A tryptophan in a loop, flanked by leucine and isoleucine, marks the site studied here on a Retrotransposon Copia-like N-terminal domain-containing protein from rosids. The sequence shown may be one domain of that protein. All structures and outcomes below are computed predictions, and none has been tested experimentally.

Target: MASAPAASSSSPAASHGGASTSDLSDSTQNVGNPFYLHPNENPSLVLVSTVLSGPNYHSWARAMRMALMSKNKLRFIDRSSSIPSSTDPLYPAWERCNMMVLSWLTRSLSPTIAQSILWIDKASEVWEDLRARFSQNDVFRLADL

Starting minibinder, 75 residues: GIIERLERRLSALQRQYFEARDNHDVRLPAAAASGENAPALMERTIDAWFDRIKDLMRQQRDVVYALRRERARQQ

Modelled complex:
């Protein structure tokens, strides 16, 4: 007897006003929303022509900041920006933007550098890690005496 | 040893990440791309692709933390 799983319906739904068909679109209908994703934005976009290799950190960082600013995503590399709790209604929209920025960041890194941060799930933490590792390399190098 | 096995697992997860990245054709279903619902459909399509990426990131994080614990224990 292969019993069918009991699919319990969660249907005491608040069908009052019934706006369920537009719930996911709230974050995309309002371009003033800080977590707005433009329909042409996707994780495969190449935002910068410069691939981070280490010595070119400042050139890469400047280009990436400008690209993120033009897409109104600069807040996602700012560690001081608040992150909604995982139970906040805004969290799904925030997470989509965070993942989008992560995909753009990782695509702009050399494979070796990308491998070191693929496990970090916050774009702001990736940004800080790269800054800490590469923005001050010249302090240790003899060429900057 | 345990560290070597964890390092090989991390390398395999990294390869899977790059394969998922290269197979990132996020596209709207043609029948549903008829106007006012395209933004919500785009969000769902992006979310589905990101589910694979998030799972790979989580597995890598678990391995990275396991490696850190094992290296510290052997010091």
């Amino acid at each position: 007897m292969a019993s069918a799983p009991a699919a319990s319906s969660s249907s005491p739904a608040a069908s009052h006003g019934g706006a369920s068909t537009s719930d996911l679109s709230d974050s995309t209908q309002n371009v003033g929303n800080p977590f707005y994703l433009h329909p042409n934005e996707n994780p495969s976009l190449v935002l910068v022509s410069t691939v981070l290799s280490g010595p070119n950190y400042h050139s890469w960082a400047r280009a990436m900041r400008m690209a993120l600013m033009s897409k109104n995503k600069l807040r996602f590399i700012d560690r001081s920006s608040s992150i909604p709790s995982s139970t906040d209604p805004l969290y799904p929209a925030w997470e989509r933007c965070n993942m989008m920025v992560l995909s753009w960041l990782t695509r702009s890194l050399s494979p070796t550098i990308a491998q070191s941060i693929l496990w970090i799930d916050k774009a702001s933490e990736v940004w800080e890690d790269l800054r800490a590792r590469f923005s001050q390399n010249d302090v240790f190098r003899l060429a900057d005496l | 040893g345990i560290i070597e096995r964890l390092e090989r697992r991390l390398s395999a997860l990294q390869r899977q990440y790059f394969e998922a990245r290269d197979n990132h054709d996020v596209r709207l279903p043609a029948a549903a791309a008829s106007g006012e619902n395209a933004p919500a459909l785009m969000e769902r399509t992006i979310d589905a692709w990101f589910d694979r990426i998030k799972d790979l990131m989580r597995q890598q994080r678990d391995v990275v933390y396991a490696l850190r614990r094992e290296r510290a224990r052997q010091q």

The binder's first helix faces target T106, R107, Q115 and L118, while its second runs past target P43, E95, R96 and M99 to the tryptophan, W119. Each step makes mutations in the template, the best binder up to that point, and is compared with it.

Step 1 introduces Y17H and F50Y, and the predicted strength of binding persists. Histidine keeps the contact with target L118 but loses the hydrogen bond to T106. The new tyrosine gives up target P43 and M100 and hydrogen-bonds to E95. These changes may offset one another, and the template stays.

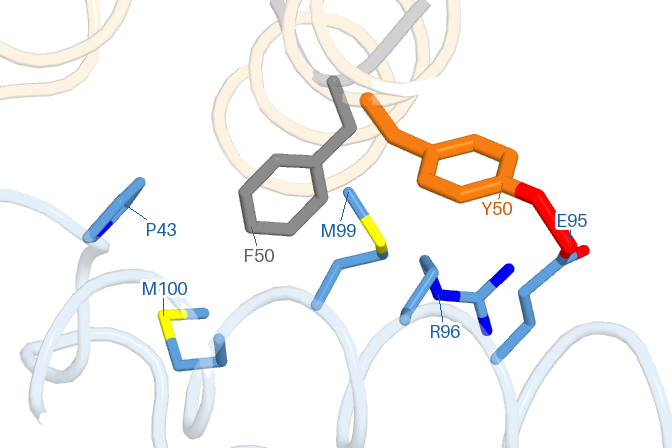
F50Y near target P43, E95, R96, M99 and M100, with the old side chain gray, the new one orange and target residues blue. The close-ups each come from a single predicted structure, whose polar contacts are dashed; the text follows the consensus of the predictions, so the two can differ.

In step 2, the predicted outcome for Y17I and R68I is a large loss. The original side chains touch target T106, L118 and W119, and short, branched isoleucine may lack their reach. The variant cannot be placed reliably on the target and is dropped.

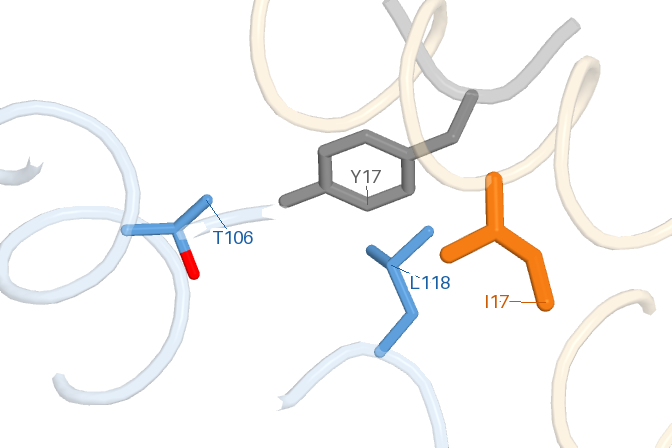
Y17I beside target T106 and L118.

With E43R and F50Y applied in step 3, binding is predicted to be greatly reduced, and neither is kept. Binder E43 grazes target R96, whereas arginine finds no lasting partner. The tyrosine now hydrogen-bonds to the backbone of target R96. Since F50Y is tolerated in step 1, suspicion falls on placing a positive charge near that arginine.

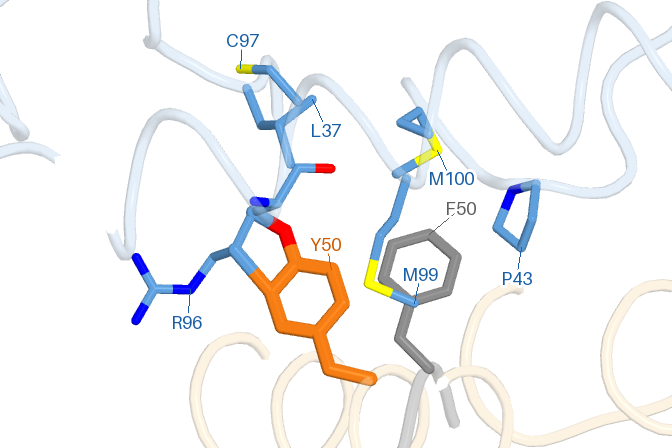
F50Y among target P43, R96, M99 and M100.

Predicted affinity after R44M and R61I, in step 4, is much reduced, and the pair is discarded. Binder R44 has no stable contact, but R61 lies against target W119 and forms a salt bridge with D121. That makes R61I the likelier cause, although the variant's position is too uncertain to show it.

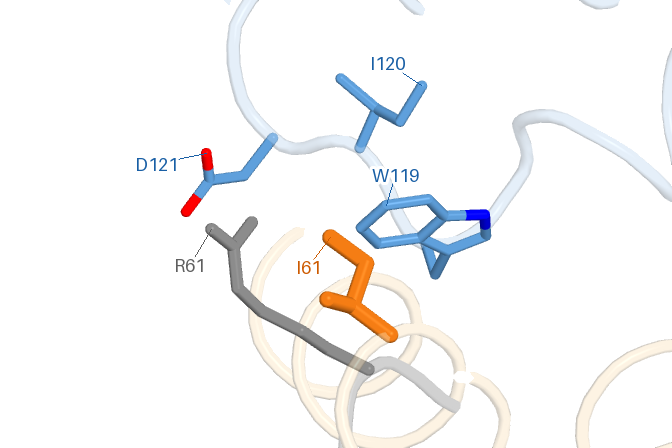
R61I near target W119, I120 and D121, with the variant overlaid on the template's pose.

For the E43R and F50L variant of step 5, modelled binding weakens, so the template stands. The arginine again lacks a partner. Leucine touches target E95, R96 and M99 but misses P43 and M100, which the broader phenylalanine ring covers.

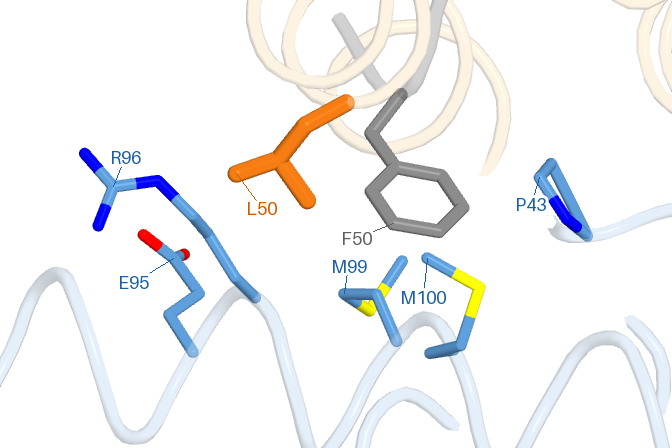
F50L with target P43, E95, R96, M99 and M100.

The computed outcome of step 6, R21Y with R44E, is a loss, and both are set aside. Tyrosine removes a like-charge pairing with target R107, hydrogen-bonds to that residue and to the S103 backbone, and touches T106. Binder position 44 stays out of contact. These apparently favorable contacts do not explain the result.

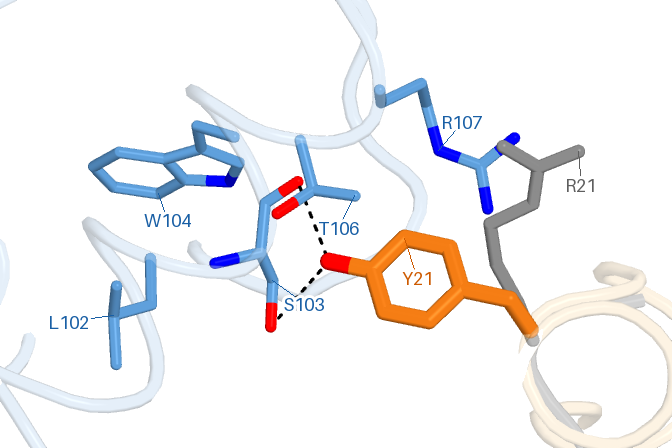
R21Y alongside target S103, T106 and R107.

With E43I and Y65M in step 7, binding is presumably maintained, and the template is unchanged. Isoleucine rests against target R96, and methionine takes over the tyrosine's contact with W119. Binder R61 loses its salt bridge to target D121, so that bridge appears dispensable in this setting.

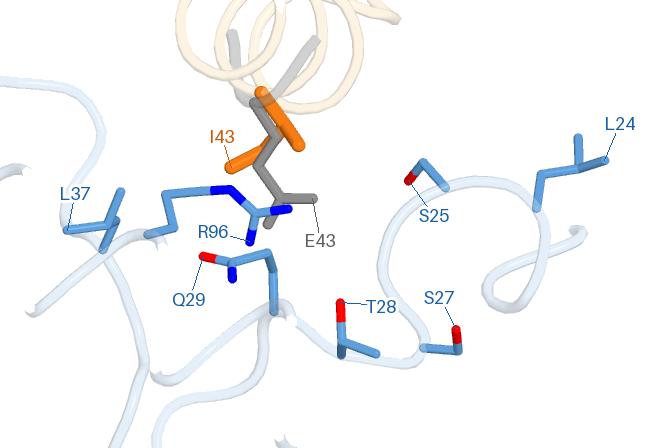
E43I near target L37 and R96.

Expected affinity after F18L and R44K, in step 8, is reduced, and neither is retained. Phenylalanine spans target A114, Q115 and L118, while leucine reaches only L118. Lysine, like the arginine before it, makes no lasting contact, so the smaller side chain at position 18 is the more plausible cause.

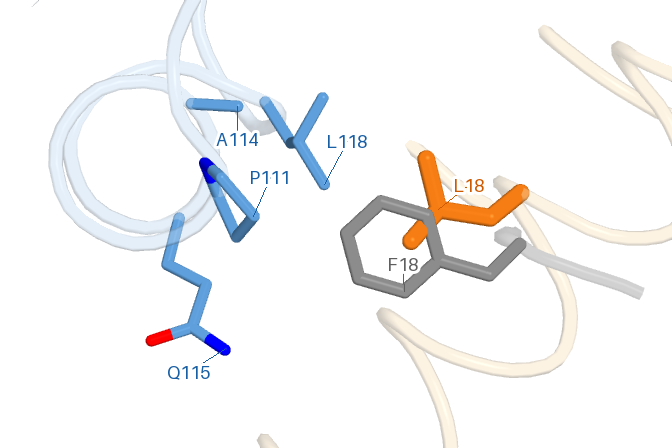
F18L facing target A114, Q115 and L118.

For R21H with I53Y, in step 9, the predicted strength of binding shrinks, and the pair is dropped. Histidine trades the like-charge pairing with target R107 for a hydrogen bond, and tyrosine touches target M99 as isoleucine does. The contacts reveal no clear defect, though the ring may be too bulky at position 53.

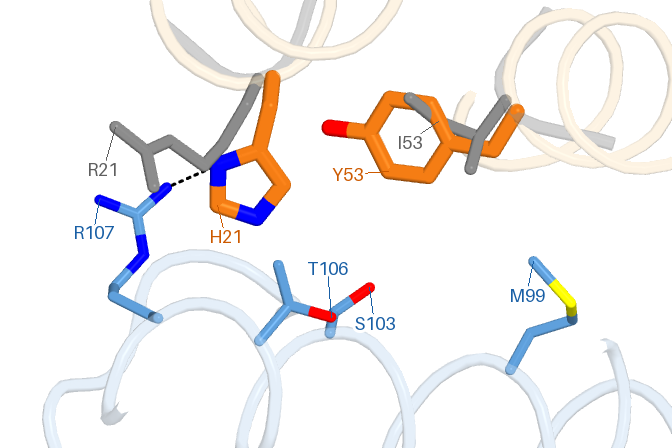
R21H and I53Y with target M99, S103, T106 and R107.

The modelled result of step 10, K54D with Q60R, is a heavy loss, and the template remains. Binder K54 touches target M99 and forms a salt bridge with E95, which aspartate would be expected to repel. Q60 lies against target L118 and W119. No dependable model of the complex emerges to separate the two effects.

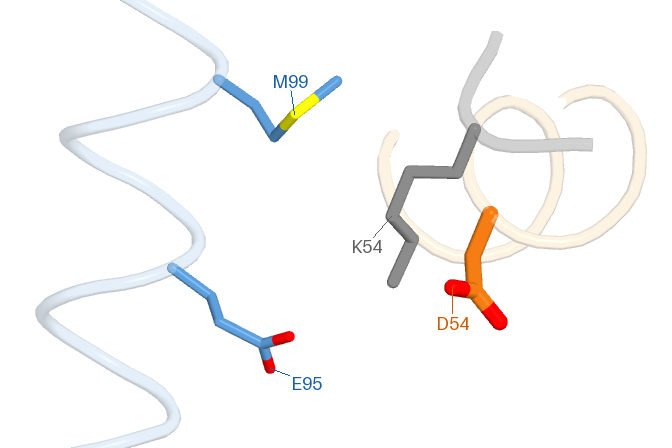
K54D near target E95 and M99.

With R21L and R61F in step 11, predicted binding falls sharply, and both are rejected. Hydrophobic side chains replace the arginines facing target R107 and W119, and phenylalanine cannot pair with D121. The variant's placement is unresolved, so its contacts are unknown.

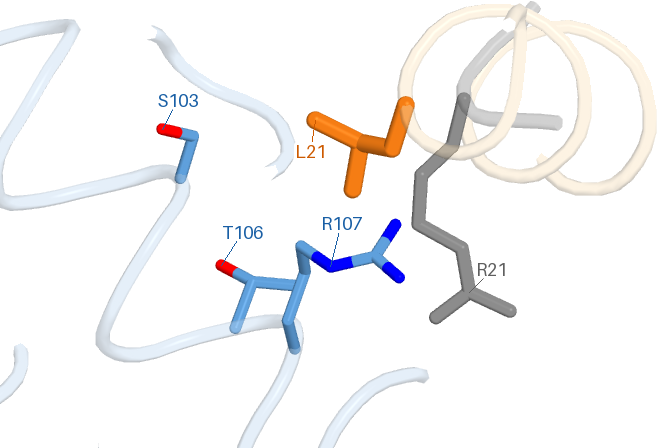
R21L beside target S103, T106 and R107.

Computed affinity after Q14L and P39M, in step 12, is far lower, and neither is adopted. Leucine still touches target Q115 and L118 but cannot form glutamine's hydrogen bond to the Q115 backbone. Methionine newly reaches target Y36 and P39, yet replacing the binder's proline could also alter the start of its second helix.

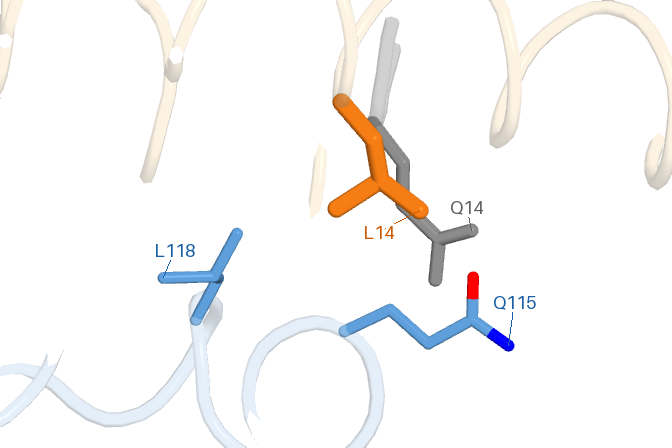
Q14L against target Q115 and L118.

For the Q14N and I53T variant of step 13, the predicted strength of binding grows, and it becomes the template. Asparagine keeps contact with target Q115 and L118 without the backbone hydrogen bond, and threonine still touches M99. Binder R21 gains hydrogen bonds to target T106, and D22 pairs with R107, although that salt bridge also appears in weaker variants. The smaller side chains may let the helices settle differently, but neither mutation can be credited alone.

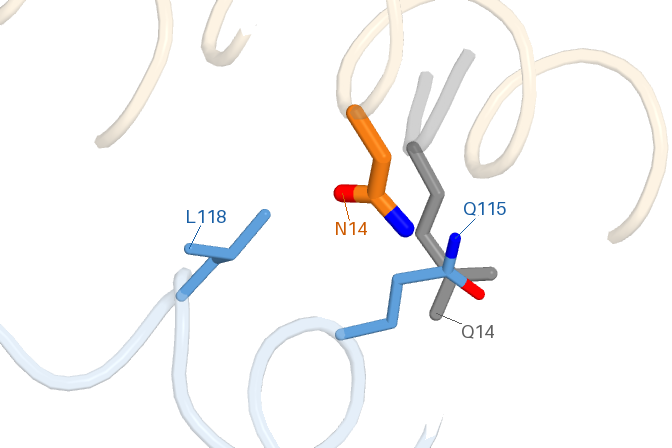
Q14N against target Q115 and L118.

The predicted outcome for Y17L and D22E, in step 14, is a large loss against this template, which stays. Leucine keeps target L118 but leaves T106, and glutamate exchanges the salt bridge with R107 for a hydrogen bond involving the backbone. The binder also shifts. Together with steps 1 and 2, this suggests that position 17 accepts a polar ring better than an aliphatic side chain.

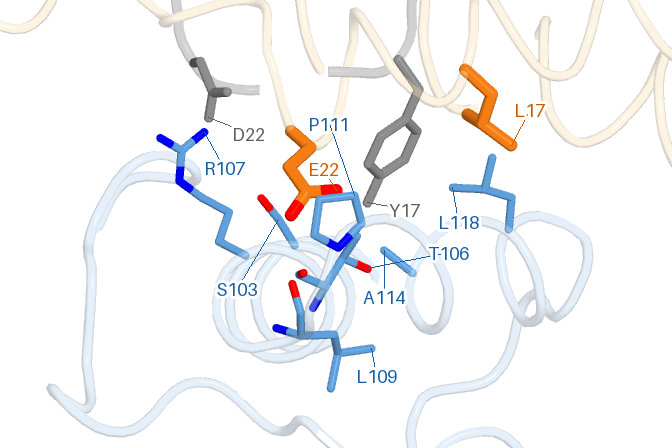
Y17L and D22E with target T106, R107 and L118.

With N14Q and R61Y in step 15, binding is presumably reduced, and the variant is dropped. Glutamine restores the hydrogen bond to the backbone of target Q115. Tyrosine keeps W119 but loses D121. The recovered bond is evidently not enough, and either mutation could be responsible.

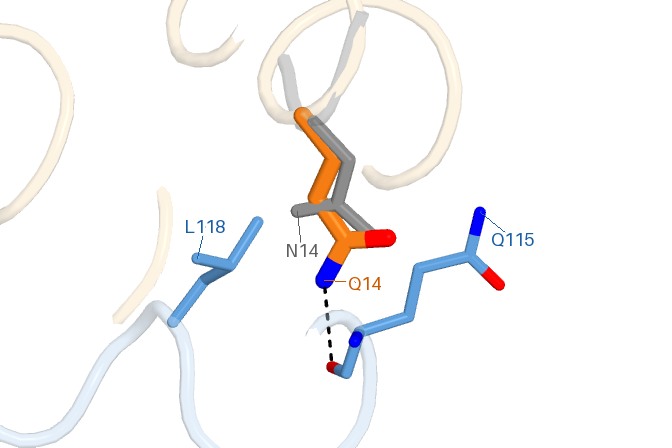
N14Q next to target Q115 and L118.

Modelled affinity after D22Q and T53L, in step 16, is greatly reduced, and neither is carried forward. Glutamine removes the charge that pairs with target R107, and leucine returns bulk beside M99. Both are plausible causes, but the complex is too uncertain to inspect.

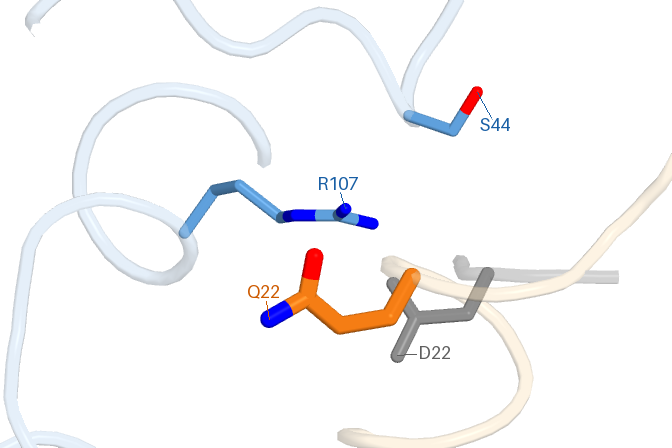
D22Q near target S44 and R107, with the variant overlaid on the template's pose.

For R21W with M57L, in step 17, expected binding weakens greatly, so the template holds. Tryptophan stays against target R107 and hydrogen-bonds to the P43 backbone, but forfeits the arginine's bonds to T106. Leucine keeps target D121 and moves from M99 to W119. Long, flexible side chains may fit both positions better.

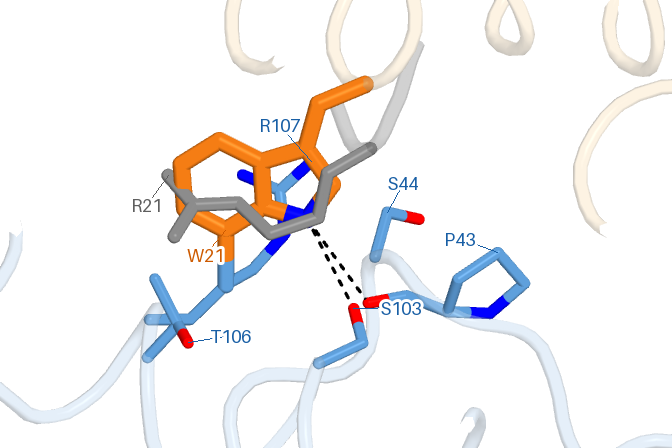
R21W among target P43, S44, S103, T106 and R107.

The computed outcome for A30E and D51A, in step 18, is a gain, and both enter the template. Neither position holds a contact with the target before or after, so the effect is probably indirect, perhaps through alanine's preference for helices. Binder D25 gains a salt bridge with target R107, L28 reaches N42, and I46 reaches P43. Binder R21 loses its hydrogen bonds to target T106, which therefore seem nonessential.

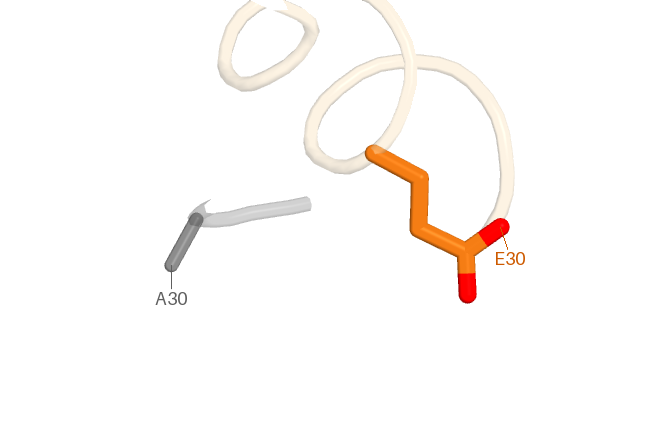
A30E, with the old binder overlaid on the new pose and no target residue close enough to draw.

The best design overall carries Q14N, A30E, D51A and I53T. It is predicted to bind far better than the starting binder, and its interface is modelled with confidence.

Final binder: GIIERLERRLSALNRQYFEARDNHDVRLPEAAASGENAPALMERTIDAWFARTKDLMRQQRDVVYALRRERARQQ

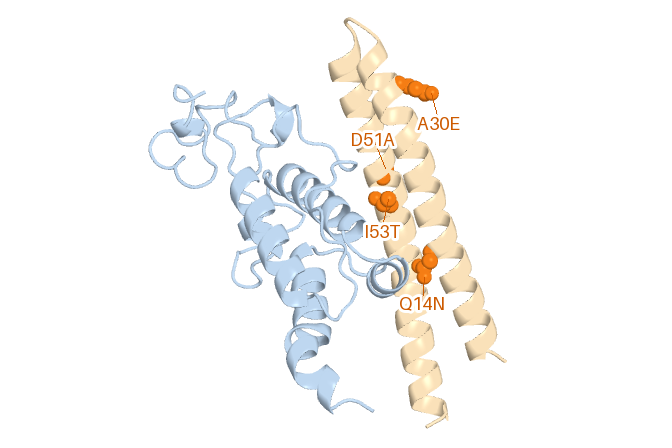
The final complex, with the target pale blue, the binder pale orange and side chains that differ from the start as orange spheres.

The predictions favor a binder that covers two largely hydrophobic patches of the target. Around L118 and W119, they favor rings at binder positions 17 and 18, a small polar residue at 14, and long side chains at 60, 61, 65 and 68, with V64 between them. Around target P43 and M99, they favor the binder's W49, F50 and M57, with a small side chain at 53. Complementary charges border these patches: binder D47 meets target R96, K54 meets E95, R61 meets D121, and D22 or D25 meets R107. Arginine is also favored at binder position 21 despite the nearby like charge, since every variant replacing it is predicted to bind less well.

Because mutations come in pairs, the cautions are inferences. The predictions disfavor aliphatic replacements for binder Y17 and F18, arginine at 43, bulk at 53, an acid at 54, and hydrophobic or aromatic replacements for R61.